# Nanobody edits against a GIY-YIG domain

The surface covered by the binder was a stretch of helix with its neighbouring strands and loops, on a GIY-YIG domain-containing protein from unclassified Candidatus Saccharibacteria. All structures and binding outcomes here were predicted by computer, and none was measured.

Target sequence: MSLKAYFTSDQFYDMDGPHTSVEPLLKKSGVYLITTRHQDNTHKVIDVGESHNVHERVSSHDRSQEWQKHIADTLYVSTLYCNEQTRMIIEQQLRMFHKPPVGVR

Starting nanobody: QVQLVESGGGLVQAGGSLRLSCAASGSIDNYIAIGWYRQAPGKQRELVAAILMDVPTTYADSVKGRFTLSRDNAKNTVYLQMNSLKPEDTAVYYCNVELERDYWGQGTQVTVSS

Numbering runs sequentially along each chain, with no antibody scheme. Every edit was made to the binder, and each mutant was compared with the current lead, initially the starting nanobody.

## T58F

T58 sat in CDR2 of a design with no dependable pose. Basically, T58F pushed predicted binding sharply upward, and the mutant became the current lead. F58 rested against I89 on the target's helix, so a side chain larger than threonine probably supplied a missing foothold.

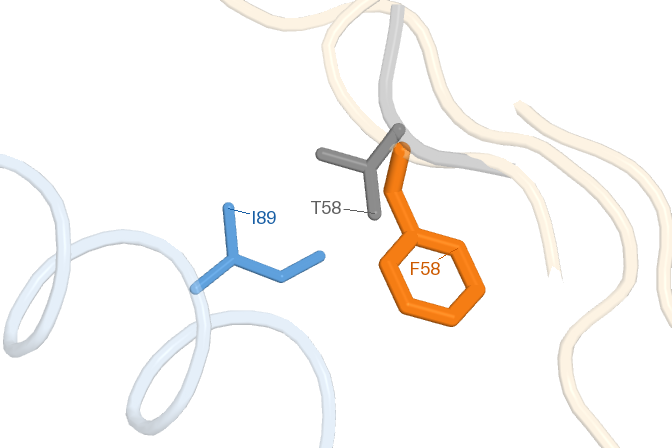
T58F near target I89, designs superposed, with the old side chain gray, the new one orange and target residues blue. Each close-up shows one of several predicted models, with close polar atoms joined by dashes; a bond that most other predictions lack is treated as absent in the text.

## Y31F and L52I

Y31 in CDR1 had no stable contact, while L52 in CDR2 lay against target Y13, I89 and I90. Predicted affinity went down, and the pair was dropped. F31 still made no lasting contact, I52 added target T86, and binder M53 traded target F7 for L80. These contacts did not explain the loss, and neither edit could be blamed alone.

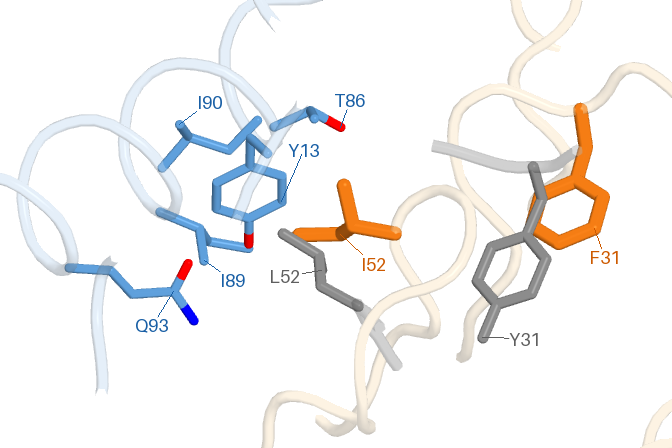
L52I and Y31F with target Y13, T86, I89, I90 and Q93.

## L52I and F58V

L52 touched target Y13, I89 and I90, and F58 touched I89. Together, the edits reduced predicted binding, leaving the current lead in place. I52 again added T86, but V58 only grazed I89 and Q93, and the pose moved. Valine may have been too short, though its effect was not isolated.

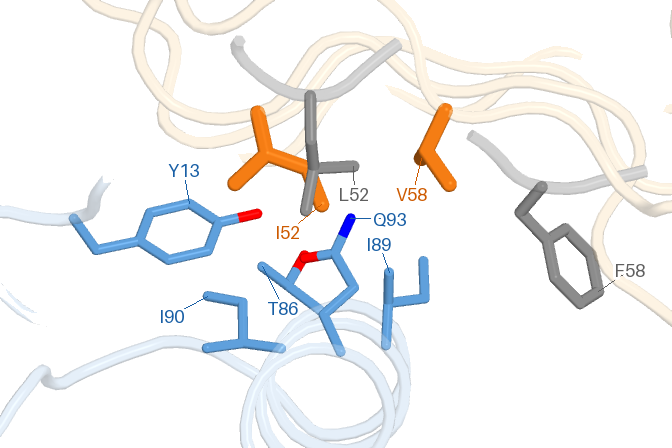
L52I and F58V with target Y13, T86, I89, I90 and Q93.

## D102H

D102 in CDR3 lay against target N83 and hydrogen-bonded to it. The outcome of D102H for predicted engagement was a large loss, so aspartate stayed. No reliable pose remained. A small carboxylate probably suited the asparagine's amide better than a bulkier imidazole ring did.

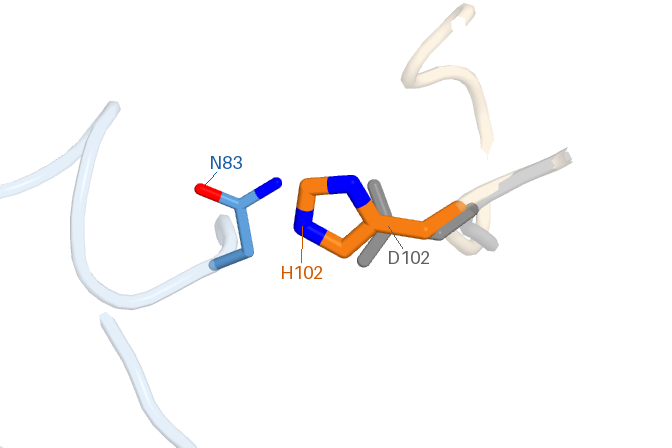
D102H near target N83, with the designs superposed.

## I32N and D102W

I32 in CDR1 touched target C82, and D102 bonded to N83. The variant was predicted to bind far worse and was discarded. The model could not settle on a placement. Another ring at 102 could have accounted for this, but the contribution of I32N remained unknown.

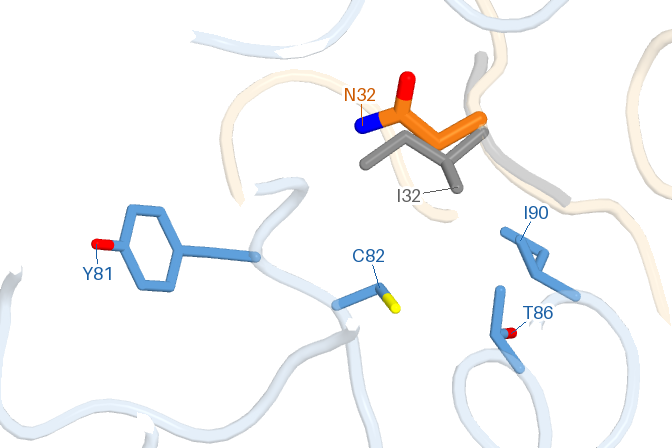
I32N near target Y81, C82, T86 and I90, with the designs superposed.

## L52Y

L52 nestled among target Y13, I89 and I90. Basically, L52Y drove predicted binding steeply downward, and it was not kept. The complex lacked a trustworthy pose, suggesting that this hydrophobic patch had too little room for a phenol ring.

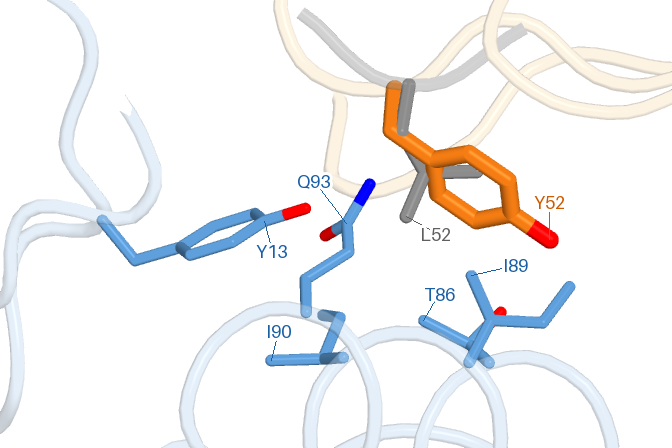
L52Y with target Y13, T86, I89, I90 and Q93.

## P56S

P56 in CDR2 made no consistent target contact. Predicted affinity rose markedly, making P56S the current lead. S56 touched target F7 and hydrogen-bonded to Y13 and Q93, while the backbone of binder V55 bonded to target Q11. Binder L52 lost Y13 and I90. Serine's hydroxyl, and release from proline's rigid ring, probably let the loop settle against its polar partners.

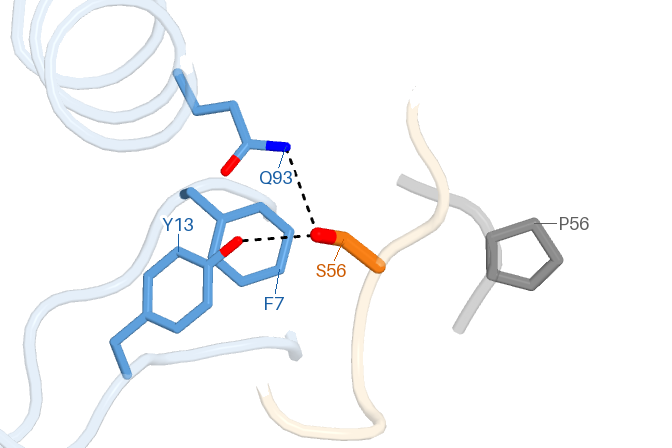
P56S near target F7, Y13 and Q93, with the designs superposed.

## E98H

E98 in CDR3 lay against target C82 and N83, hydrogen-bonding to the N83 backbone and the N83 and T86 side chains. What E98H did was cut predicted binding heavily, so glutamate stayed. H98 kept the packing and the backbone bond but lost both side-chain bonds. A carboxylate could apparently serve several donors at once, as imidazole could not.

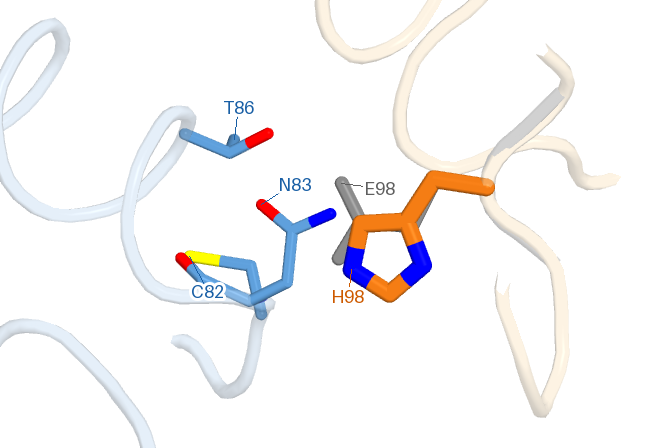
E98H with target C82, N83 and T86.

## F58H

F58 leaned on target I89. The outcome of F58H for predicted engagement was essentially no change, and the current lead stood. H58 covered the same residue, suggesting that this contact tolerated a more polar ring.

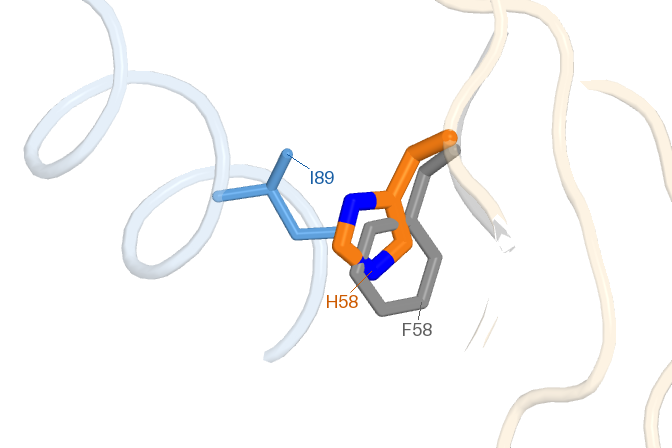
F58H beside target I89.

## I32K and L52I

In the current lead, I32 only brushed target Y81, C82 and T86, and L52 touched just I89. The variant was predicted to bind better, and both edits were carried forward. K32 lay against C82 and hydrogen-bonded to the Y81 backbone, while I52 reached Y13, T86, I89 and I90. A long donor and a fuller hydrophobic fit were both plausible contributors, and this mutant could not separate them.

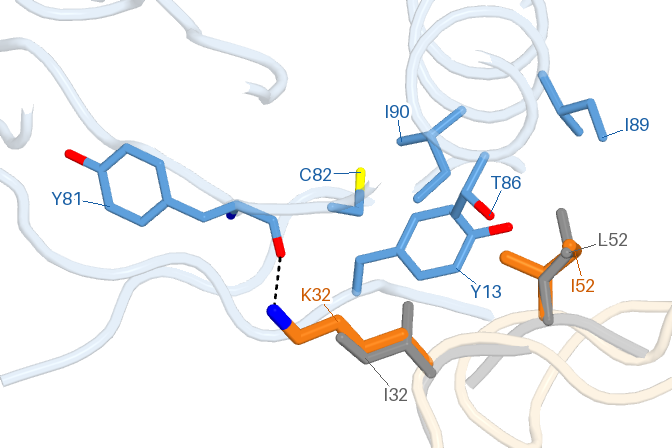
I32K and L52I with target Y13, Y81, C82, T86, I89 and I90.

## F58Q

F58 still rested on target I89. Basically, F58Q left predicted binding about level, and it was not adopted. Q58 kept the contact, while binder L47 replaced framework Y37 against target Q85. Glutamine's methylenes apparently covered I89 well enough without a ring.

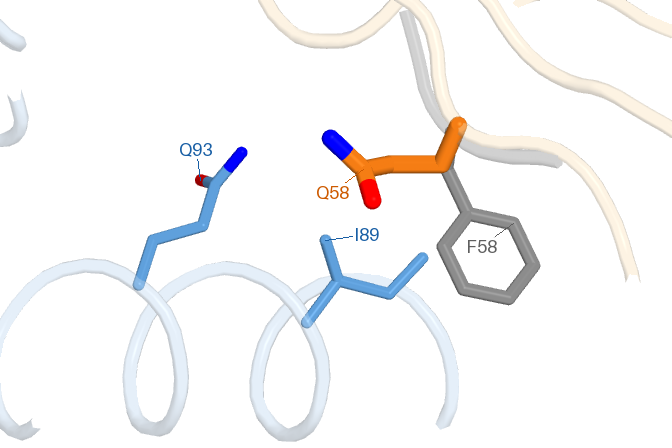
F58Q with target I89 and Q93.

## F58V and D102N

F58 touched target I89, and D102 bonded to N83. Predicted affinity fell, and the pair was set aside. V58 still met I89, but N102 lost the hydrogen bond and scarcely reached N83, and binder I52 left target T86. Losing the carboxylate was a plausible cause, although valine may have shared the blame.

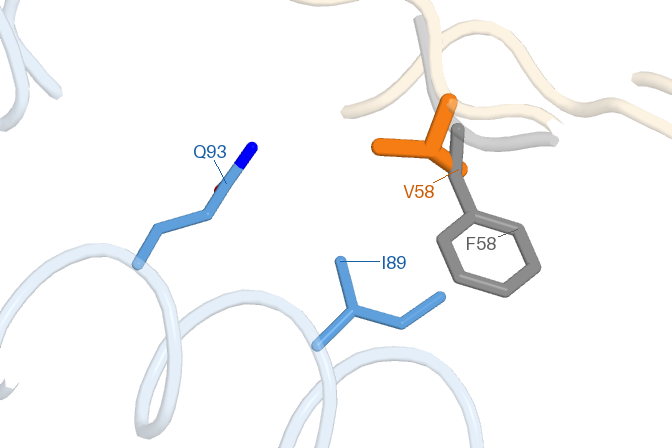
F58V with target I89 and Q93.

## I52W and F58L

I52 contacted target Y13, T86, I89 and I90, with F58 also on I89. These edits severely reduced predicted binding and were dropped. No credible pose emerged. Tryptophan probably overfilled the space, as tyrosine seemed to, but F58L was not tested alone.

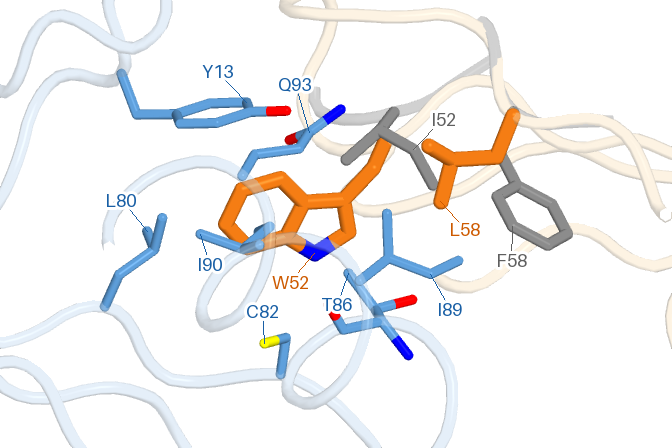
I52W and F58L near target Y13, L80, C82, T86, I89, I90 and Q93, with the designs superposed.

## K32E

K32 bonded to the target's Y81 backbone and touched C82. The outcome of K32E for predicted engagement was a large loss, so lysine stayed. E32 gave up Y81 and bonded instead to N83 and T86, already partners of binder E98, which lost its C82 contact. Despite the new bonds, another negative charge near E98 and D102 probably unsettled that network.

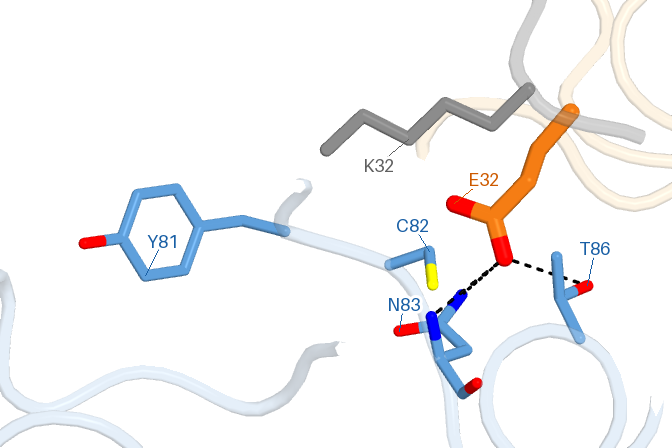
K32E with target Y81, C82, N83 and T86.

## I34M

I34 in CDR1 had no persistent target contact. The I34M variant was predicted to bind about equally, and the current lead was retained. M34 also stayed clear of the target, which likely explained why this hydrophobic swap mattered little.

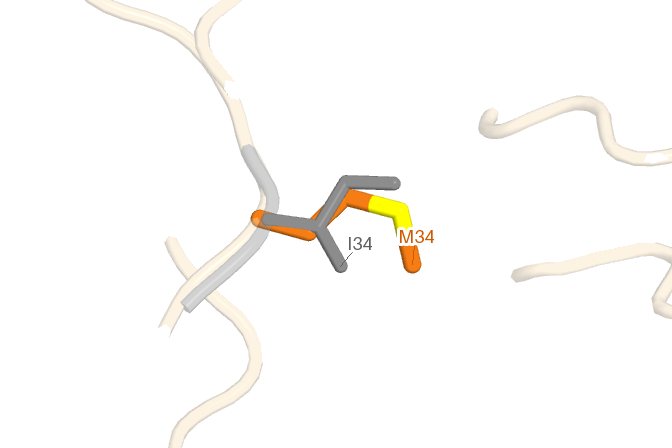
I34M, with no target residue near enough to draw.

## I52L

I52 lay against target Y13, T86, I89 and I90. Basically, returning to leucine pushed predicted binding far downward, so isoleucine stayed. L52 held only I89, the pose moved, and binder K32 lost Y81 and C82. This single edit showed that isoleucine mattered alongside K32, probably because branching nearer the backbone fitted the helix surface better.

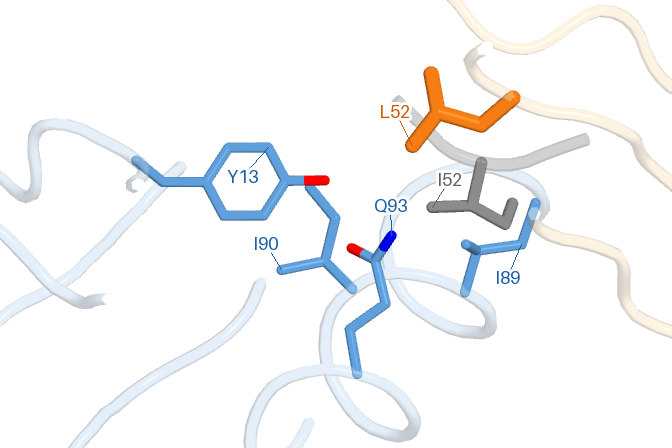
I52L near target Y13, I89, I90 and Q93, with the designs superposed.

## E98Y

E98 touched target C82 and bonded to N83 and T86. Predicted affinity dropped with E98Y, which was not kept. Like histidine, Y98 preserved the packing and the N83 backbone bond but lost both side-chain bonds. This again suggested that packing could not replace the carboxylate.

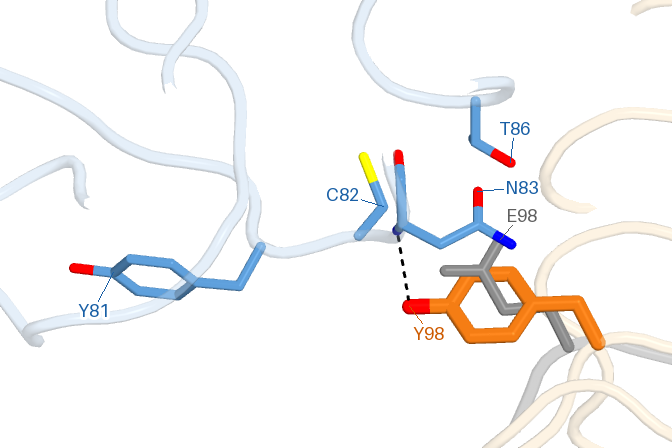
E98Y with target Y81, C82, N83 and T86.

## F58I

F58 covered target I89. What F58I did was leave predicted binding roughly as it was, and phenylalanine stayed. I58 also contacted I89, though binder I52 lost target T86. Reaching I89 seemed to matter more than the exact chemistry at 58.

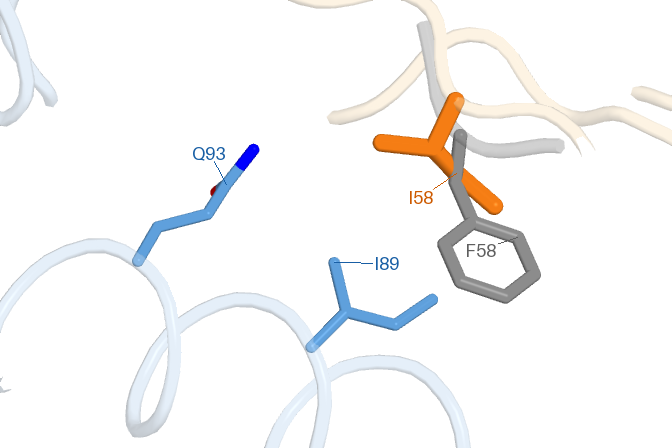
F58I with target I89 and Q93.

## What the target wanted from a binder

The best design carried I32K, L52I, P56S and T58F. It had a confidently modelled interface and was predicted to bind far better than the start.

Final nanobody: QVQLVESGGGLVQAGGSLRLSCAASGSIDNYKAIGWYRQAPGKQRELVAAIIMDVSTFYADSVKGRFTLSRDNAKNTVYLQMNSLKPEDTAVYYCNVELERDYWGQGTQVTVSS

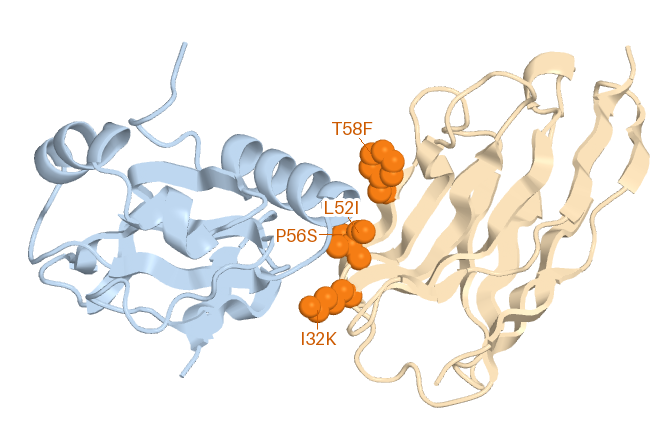
The whole final complex, with the target pale blue, the binder pale orange and side chains changed from the start as orange spheres.

The predictions favored a hydrophobic centre in CDR2, with I52 against target Y13, T86, I89 and I90, and M53 against Y13, L80 and I90. Beside it, they favored a small hydroxyl at binder 56 for target Y13 and Q93, with V55 meeting F7, Y13 and Q11. Binder 58 needed to cover target I89, and phenylalanine, histidine, glutamine and isoleucine served similarly. Framework Y37 rested on target Q85.

At the polar edge, the predictions favored carboxylates at binder 98 and 102 for target N83, with E98 also bonding to T86. Lysine at 32, paired with I52, reached the target's Y81 backbone.

They disfavored rings at binder 52, 98 and 102, glutamate at 32, proline at 56, threonine at 58 and, alongside K32, leucine at 52. Valine at 58 remained suspect, having appeared only in pairs that lost predicted affinity.